Interviewer: The target is a PEP-CTERM sorting domain-containing protein from Inhella.

Target sequence: MIQTFRRHVAGLFAALSLAAAGTASAAPVLGAQLYWQGGDVTIEVQATSAGFTSELRLFNPNATSTFIAYNAPNGNPVGTTVTLNTAWLDTLYNVGDELKFGIYVTNTGNTFYLGSAARNADGVIHGTIDNTARAGWLRVGFEDLYGGGDRDYDDNVFDFRGSVRTTAQVSEPAALALVGLALVGAGFARRRGQRA

Starting nanobody: QVQLQESGGGLVQAGGSLRLSCAASGSISSINGMGWYRQAPGKQRELVAVIPGRGINYADSVKGRFTISRDNAKNTVYLQMDSLRPEDTAVYYCNAKNFVWIGDEYWGQGTQVTVSS

Here is the predicted structure of the unmutated complex.
């Protein structure tokens, strides 16, 4: 009884959160951020007209960064795919943590982060997230010039899918409250030693 | 695993030339890109040159003076450094990146380049 109720409540909260997120996004969103949802994350290199070559990197909580891919056209071919598997992500992240992506522009040595302008040395937003460009994917675009350039965010383009969500997909305070209630309920159902 | 062995560093007068070599061995079939980084005392490590899968890319500070090349048969990358300046003084590191296993980025031990004025 308690185990079944806990599973049903958790499933309901997950369904509500997913539905709400799917209806709220307007893209592209300047300065949006990515958050881990507890499973695999897949990244695919997309076409660009960029003259610079950059490293897409994940900036980890332990002050390291992880190389993902070079942008097209002079780096990795369009369609190149990298998967961050759950086992690896679990070594550095908890569910709900931000996945802080950025680009290291090899030509200039500049690093620009996805997210708010305050993250970047030039005080400018360098990244966007578009959840409408490709069904089932989040399209991340970067501007690779110090000071922001022409601000079309197509110098580096990477599509993301899997256990990742954007800030623009957090659409309802009620969904967050229901998730909180589910966690309290799961805590009551979980007793010392009953699950490992 | 990938091992990187650098050679060719040394002391040279300004205006001179050096050629660095980096031989890769081990599980090299999945290496995506290779290149050279450098770190001067008190500075952050910076890219010098890279072959990032397709094409070749240089830091603006070395463009026109340095040439990277790769011998795929020997799994070796070279950095030809011409018209050397005192500001090129640094430890030069070979780097290799891998797509098959995420997080696989490999570094050599580094080779010192000193350019005297």
């Amino acid at each position: 009884m308690i185990q079944t109720f806990r599973r049903h409540v958790a499933g309901l909260f997950a369904a509500l959160s997913l539905a709400a997120a799917g209806t709220a996004s307007a893209a592209p969103v300047l300065g949006a951020q990515l958050y881990w949802q507890g499973g695999d994350v897949t990244i695919e290199v997309q076409a660009t007209s960029a003259g610079f070559t950059s490293e897409l990197r994940l900036f980890n909580p332990n002050a390291t960064s992880t190389f993902i891919a070079y942008n097209a056209p002079n780096g990795n071919p369009v369609g190149t795919t990298v998967t961050l598997n759950t086992a690896w992500l679990d070594t550095l992240y908890n569910v709900g943590d931000e996945l802080k992506f950025g680009i290291y522009v090899t030509n200039t040595g500049n690093t620009f982060y996805l997210g708010s302008a305050a993250r970047n040395a030039d005080g400018v937003i360098h990244g966007t997230i578009d959840n409408t460009a490709r069904a089932g994917w989040l399209r991340v675009g970067f501007e690779d010039l110090y000071g922001g350039g022409d601000r079309d965010y197509d110098d580096n383009v990477f599509d993301f899918r899997g256990s990742v969500r954007t800030t623009a997909q957090v659409s309802e305070p009620a969904a967050l409250a229901l998730v909180g209630l589910a966690l309290v309920g799961a805590g009551f159902a979980r007793r010392r030693g009953q699950r490992a | 695993q990938v091992q990187l062995q650098e050679s060719g560093g040394g002391l040279v007068q300004a205006g001179g030339s050096l050629r660095l070599s980096c031989a890769a061995s081990g599980s090299i079939s999945s290496i995506n890109g290779m290149g050279w980084y450098r770190q001067a005392p008190g500075k952050q490590r910076e890219l010098v040159a890279v072959i990032p899968g397709r094409g070749i890319n240089y830091a603006d500070s070395v463009k026109g003076r340095f040439t990277i090349s790769r011998d795929n048969a020997k799994n070796t990358v070279y950095l030809q450094m011409d018209s050397l300046r005192p500001e090129d003084t640094a430890v030069y590191y070979c780097n290799a990146k891998n797509f098959v296993w995420i997080g696989d980025e490999y570094w050599g031990q580094g080779t010192q380049v000193t350019v005297s004025s």

Designer: All structures and binding effects here are predictions, and they may be mistaken.

Interviewer: Numbering sequentially along each chain, the first mutant changes the nanobody's CDR3: glycine 103 to serine and glutamate 105 to aspartate. What do the original residues touch?

Designer: Gly103 grazes the target's Thr66, while Glu105 forms a salt bridge with its Arg57, near its like-charged Glu55. Predicted affinity falls sharply, and no reliable pose emerges. Aspartate may be too short for the bridge, or serine may restrict the loop.

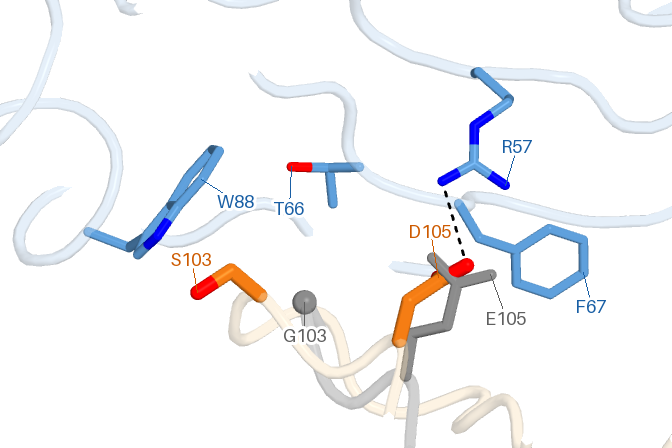
Glycine 103 to serine and glutamate 105 to aspartate near target Arg57, Thr66 and Phe67, with old side chains gray, new ones orange and target residues blue. Only one of the repeated predictions is pictured each time, with dashes for its possible hydrogen bonds; the description keeps to bonds found in a majority of the models.

Interviewer: What about glycine 55 to serine and alanine 59 to threonine, in CDR2?

Designer: Gly55 brushes target Asn74, and Ala59 brushes Thr106 and Asn107. The pair is computed to be unfavorable. The placement becomes uncertain, and such faint contacts don't explain why.

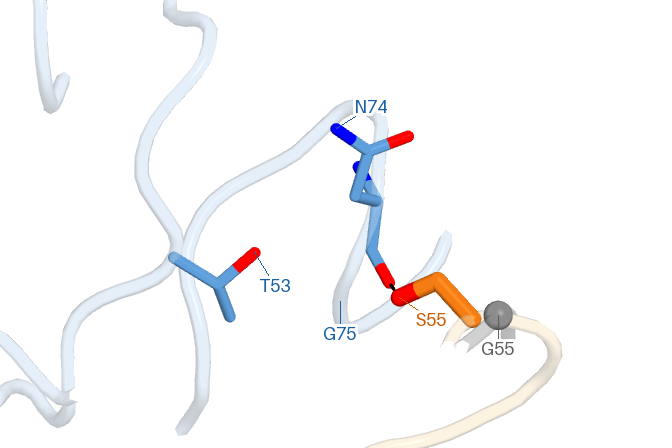
Glycine 55 to serine beside target Thr53, Asn74 and Gly75.

Interviewer: And proline 52 to tyrosine with asparagine 57 to aspartate, also in CDR2?

Designer: Pro52 rests against target Thr53, Tyr70 and Gly75. Asn57 lies on Thr53 and hydrogen-bonds to Thr106 and Asn107. Predicted affinity decreases greatly, with no dependable pose. Tyrosine may be too bulky, and aspartate lacks the amide's hydrogen-bond donor.

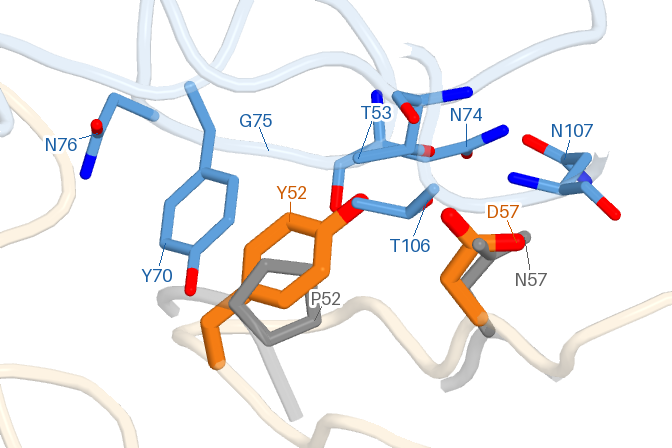
Proline 52 to tyrosine and asparagine 57 to aspartate, overlaid on the parent pose near target Thr53, Tyr70 and Asn107.

Interviewer: How does glycine 55 to aspartate fare with isoleucine 102 to methionine?

Designer: Gly55 skims target Asn74, while Ile102 in CDR3 sits on a largely hydrophobic patch of Thr66, Val82, Leu84 and Trp88. Predicted affinity falls, and the pose is unresolved. Both mutants replacing Gly55 lose ground, so its backbone freedom may matter, though neither isolates it.

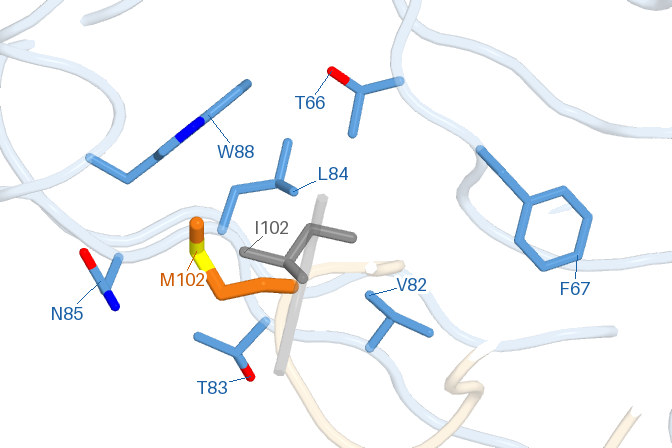
Isoleucine 102 to methionine near target Thr66, Val82, Leu84 and Trp88.

Interviewer: Suppose we take asparagine 57 to leucine and lysine 97 to arginine?

Designer: Asn57 has its two hydrogen bonds. Lys97, in CDR3, pairs with target Glu55 and lies against Phe67 and Tyr70, close to the positive Arg57. This is computed to be unfavorable, without a trustworthy pose. Leucine's side chain cannot hydrogen-bond, and arginine's broader tip may fit poorly.

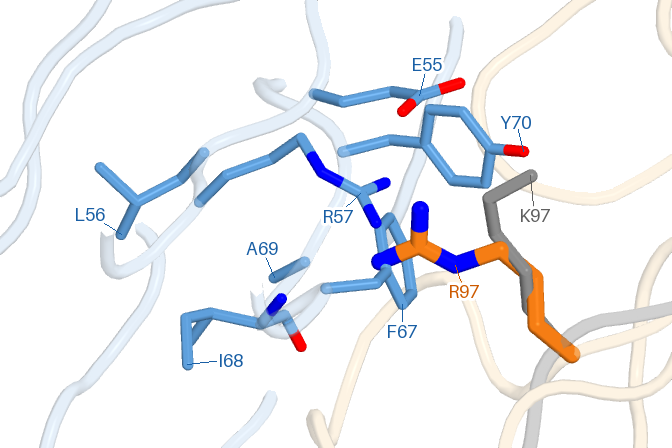
Lysine 97 to arginine, overlaid on the parent pose near target Glu55, Arg57, Phe67 and Tyr70.

Interviewer: What happens with phenylalanine 99 to leucine and isoleucine 102 to proline?

Designer: Phe99 in CDR3 contacts target Phe67, Asn76 and Thr80, and Ile102 covers the hydrophobic patch. Predicted affinity rises, so this becomes the parent sequence. Leu99 keeps only Phe67, and Pro102 only Trp88. Fewer contacts don't explain a gain, but proline may stiffen the loop in a useful shape.

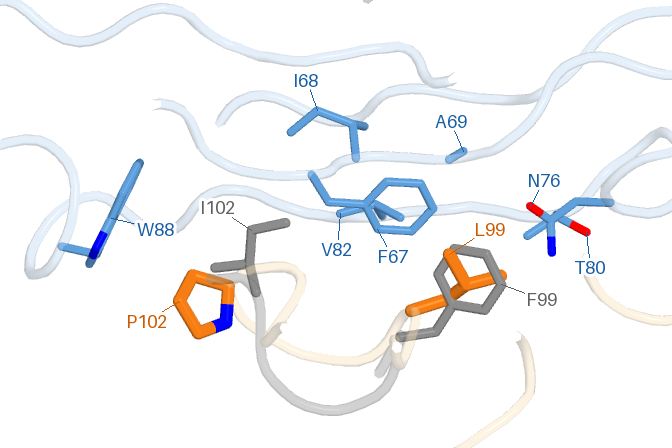
Phenylalanine 99 to leucine and isoleucine 102 to proline near target Phe67, Val82 and Trp88.

Interviewer: From there, what about proline 52 to tryptophan and asparagine 57 to aspartate?

Designer: Pro52 now touches target Tyr70 and Gly75, and Asn57 still bonds to Thr106 and Asn107. There is a steep fall in predicted affinity, and no convincing pose. As before, a large ring and a new negative charge arrive together, and either could be responsible.

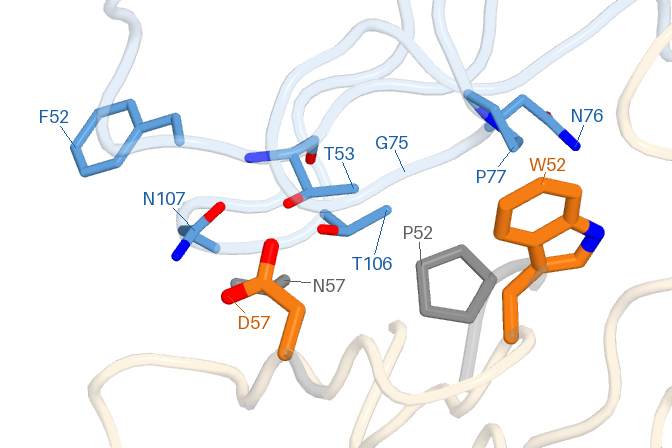
Proline 52 to tryptophan and asparagine 57 to aspartate, overlaid on the parent pose near target Thr53, Gly75 and Asn107.

Interviewer: And lysine 97 to arginine with proline 102 to isoleucine?

Designer: Lys97 now hydrogen-bonds to target Tyr70 as well as pairing with Glu55, and Pro102 leans on Trp88. The mutant is computed to be strongly unfavorable, with its placement uncertain. Arginine keeps the charge, so lysine's shape may matter, or the loop may miss its proline.

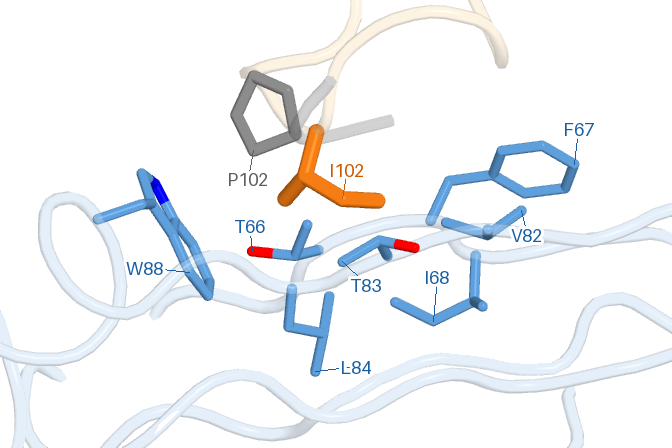
Proline 102 to isoleucine near target Val82, Leu84 and Trp88.

Interviewer: What of glycine 33 to alanine, in CDR1, and arginine 54 to serine, in CDR2?

Designer: Gly33 has no lasting contact, and Arg54 only grazes target Gly75. Predicted affinity increases, and both edits join the parent sequence. Ala33 lightly touches Tyr70, while Ser54 skims Pro73, Asn74 and Gly75. Alanine may steady its own loop, or serine may sit more easily beside the target's.

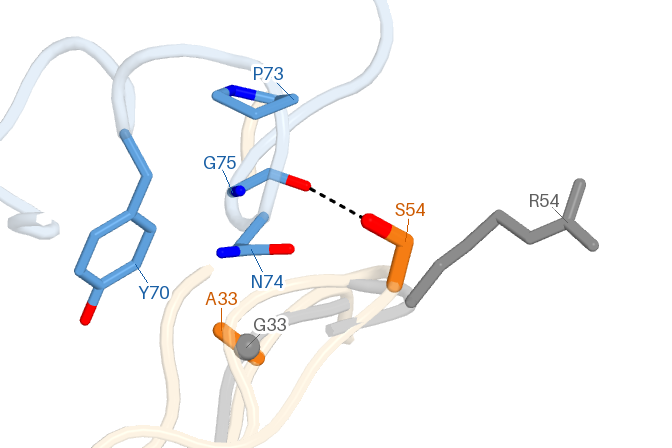
Glycine 33 to alanine and arginine 54 to serine near target Tyr70, Pro73, Asn74 and Gly75.

Interviewer: How about serine 54 to aspartate with leucine 99 to phenylalanine?

Designer: Ser54 has those light contacts, and Leu99 now meets target Phe67, Ala69 and Val82. Predicted affinity decreases. Yet Phe99 adds Asn76 and Thr80, and the nanobody's Trp101 gains Thr66, Ile68 and Val82. Asp54 brushes only Gly75. The added packing doesn't explain the loss, which might come from the new charge.

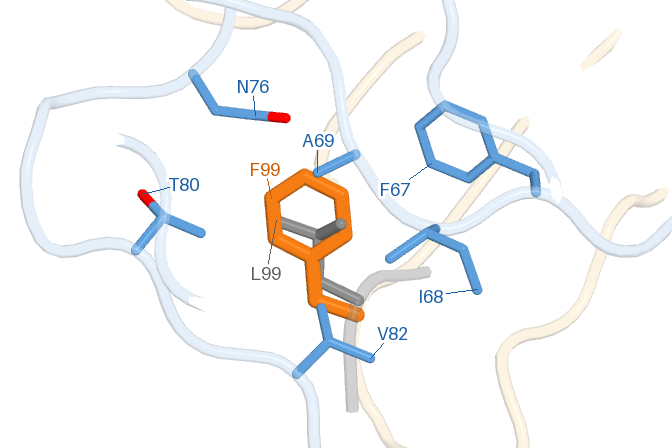
Leucine 99 to phenylalanine near target Phe67, Ala69, Asn76, Thr80 and Val82.

Interviewer: What do asparagine 57 to threonine and tyrosine 58 to tryptophan do?

Designer: Asn57 bonds to target Thr106 and Asn107, which its CDR2 neighbor Tyr58 just reaches. Predicted affinity falls a long way. Thr57 stays against Thr53 but makes neither hydrogen bond, and Trp58 merely grazes Asn107. The missing bonds are the likeliest cause.

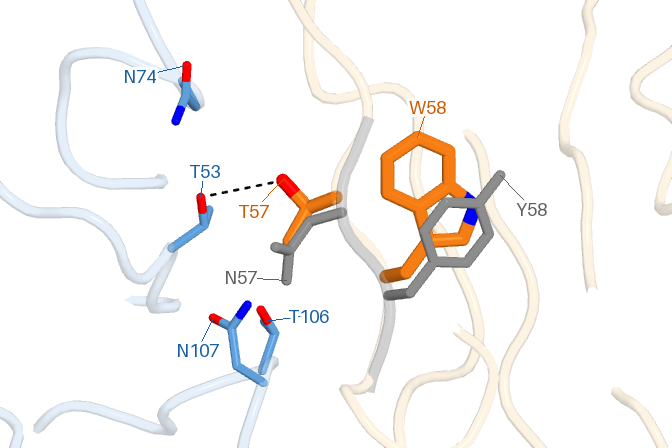
Asparagine 57 to threonine and tyrosine 58 to tryptophan near target Thr53, Thr106 and Asn107.

Interviewer: And proline 102 to threonine with glutamate 105 to asparagine?

Designer: Pro102 lies on target Leu84 and Trp88, and Glu105 pairs with Arg57. These edits are computed to be highly unfavorable. Thr102 retains only Trp88, neutral Asn105 loses the salt bridge and just brushes Phe67, and the nanobody's Lys97 loses its bond to Tyr70. Removing the charge may unsettle this whole cluster.

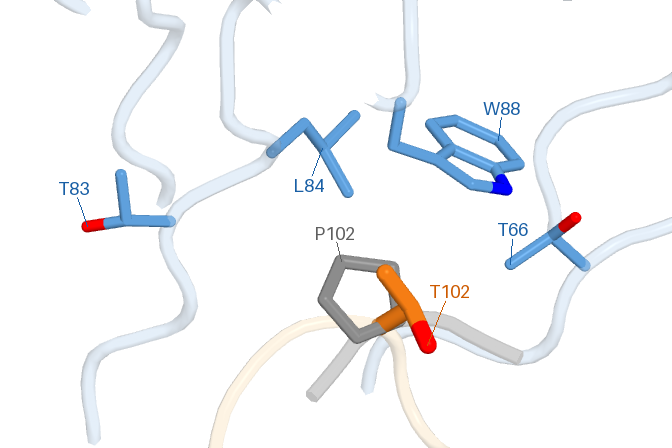
Proline 102 to threonine near target Thr66, Leu84 and Trp88.

Interviewer: What follows from serine 54 to alanine and lysine 97 to asparagine?

Designer: Ser54 skims the target loop around Gly75, while Lys97 engages Glu55, Phe67 and Tyr70. Predicted affinity decreases sharply. The pose shifts, and Ala54 makes a backbone hydrogen bond with Gly75, but Asn97 keeps only Phe67. Losing lysine's charge and reach probably outweighs the new bond.

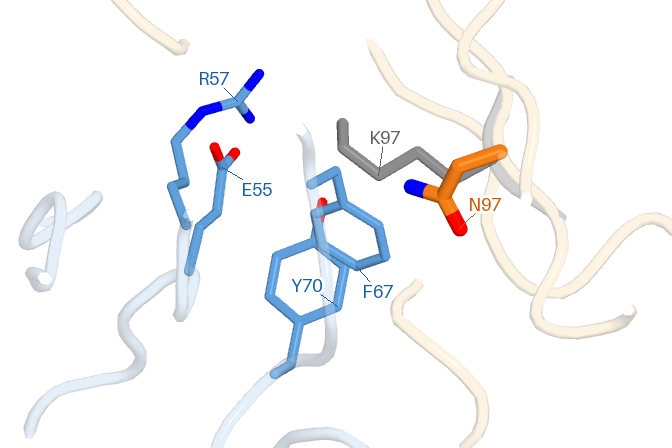
Lysine 97 to asparagine near target Glu55, Arg57, Phe67 and Tyr70.

Interviewer: What about proline 52 to isoleucine with tryptophan 101 to valine?

Designer: Pro52 rests on target Tyr70 and Gly75, and Trp101 in CDR3 hardly reaches Asn85. The pair is computed to be favorable and enters the parent sequence. Ile52 keeps the same partners, and Val101 has no steady contact. The nanobody's Leu99 trades Ala69 and Val82 for Tyr70 and a backbone hydrogen bond to Asn76, while its Asn32 lets go of Asn76. That resettling may help, though neither edit can be credited alone.

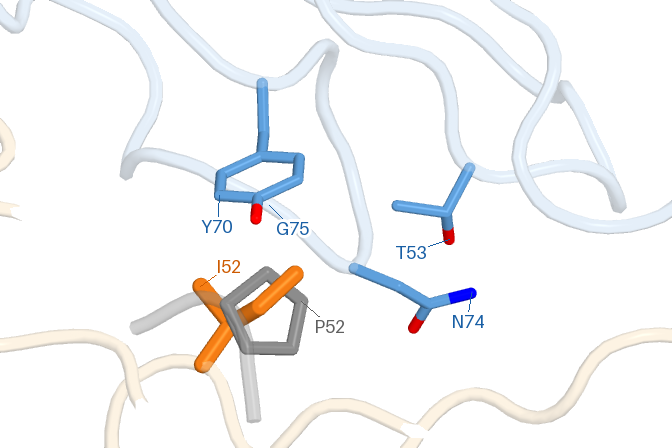
Proline 52 to isoleucine near target Thr53, Tyr70 and Gly75.

Interviewer: And isoleucine 52 to valine with asparagine 57 to aspartate?

Designer: Ile52 contacts target Tyr70 and Gly75, and Asn57 holds Thr106 and Asn107. Predicted affinity falls steeply. Val52 adds Asn76, and Asp57 bonds to Thr53 and Asn107 but not Thr106. The nanobody's Ala33 and Val50 settle on Tyr70 and its Asn32 regains Asn76, while Leu99 loses both. Aspartate is a suspect, since every mutant carrying it at 57 fares much worse.

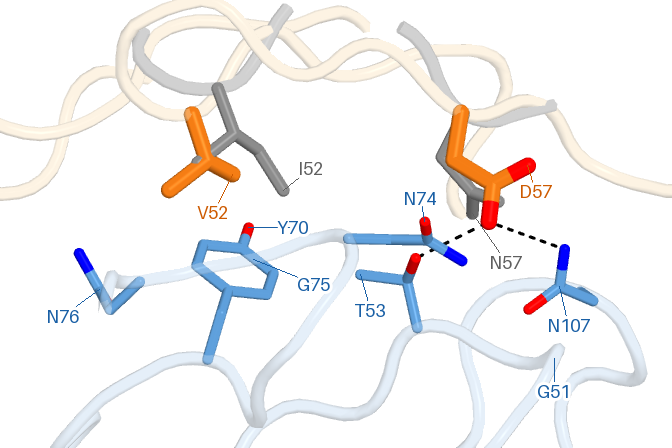
Isoleucine 52 to valine and asparagine 57 to aspartate near target Thr53, Tyr70, Asn76 and Asn107.

Interviewer: How do isoleucine 52 to tyrosine and proline 102 to isoleucine fare?

Designer: Ile52 sits on target Tyr70 and Gly75, and Pro102 on Val82 and Leu84. The decrease in predicted affinity is large. Tyr52 adds hydrogen bonds to Thr53 and the Asn74 backbone, and Ile102 adds Thr66 and Trp88. However, the nanobody's Lys97 loses Tyr70, and its Gly103 loses a backbone bond with Phe67. The bigger side chains may displace these central contacts.

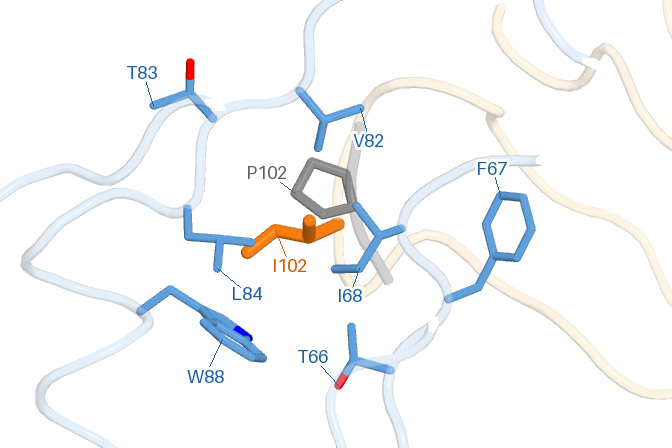
Proline 102 to isoleucine near target Thr66, Val82, Leu84 and Trp88.

Interviewer: What about asparagine 57 to arginine and lysine 97 to tyrosine?

Designer: Asn57 bonds to target Thr106 and Asn107, and Lys97 to Glu55 and Tyr70. This is computed to be very unfavorable, and no reliable pose is found. Tyrosine cannot form the salt bridge, and arginine is probably too long for asparagine's site.

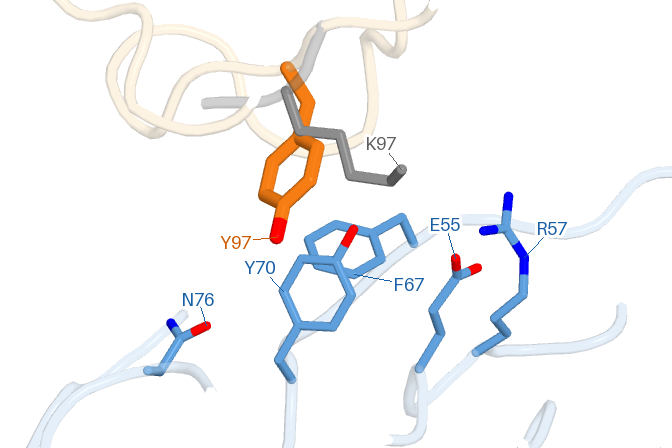
Lysine 97 to tyrosine, overlaid on the parent pose near target Glu55, Arg57, Phe67 and Tyr70.

Interviewer: Which design comes out best overall?

Designer: The parent sequence carrying Ala33, Ile52, Ser54, Leu99, Val101 and Pro102. Its predicted affinity is far above the start's, and its interface is modelled with confidence.

Final sequence: QVQLQESGGGLVQAGGSLRLSCAASGSISSINAMGWYRQAPGKQRELVAVIIGSGINYADSVKGRFTISRDNAKNTVYLQMDSLRPEDTAVYYCNAKNLVVPGDEYWGQGTQVTVSS

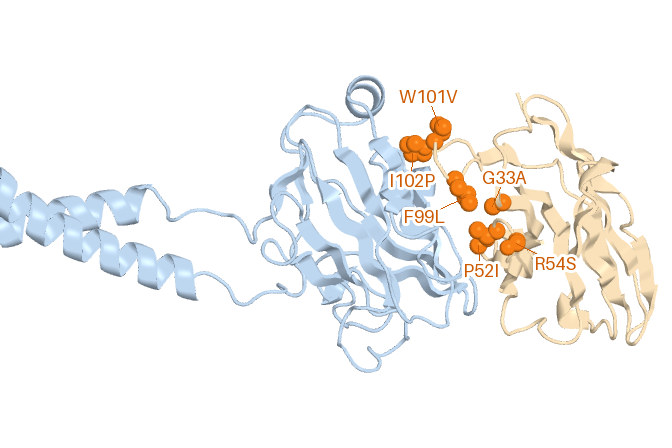
The final complex, with the target pale blue, the nanobody pale orange and side chains that differ from the start as orange spheres.

Interviewer: So what does this target want from a binder?

Designer: The predictions favor lysine at binder position 97 for target Glu55 and Tyr70, glutamate at 105 for target Arg57, and asparagine at 57 for Thr106 and Asn107. In the modelled complex, the binder's Tyr37 also hydrogen-bonds to Glu55, while its Leu47, Asp60 and Gly103 use their backbones to hold Tyr104, Asn107 and Phe67, respectively.

Around these, they favor moderately sized nonpolar side chains: isoleucine at 52 and leucine at 99 against target Tyr70, and proline at 102 against Val82 and Leu84. Serine suits 54. They disfavor large aromatics at 52 and replacing the binder's Gly55, Asn57, Lys97 or Glu105, although edits always come in pairs, so each preference is an inference. Extra contacts alone do not reliably raise predicted affinity.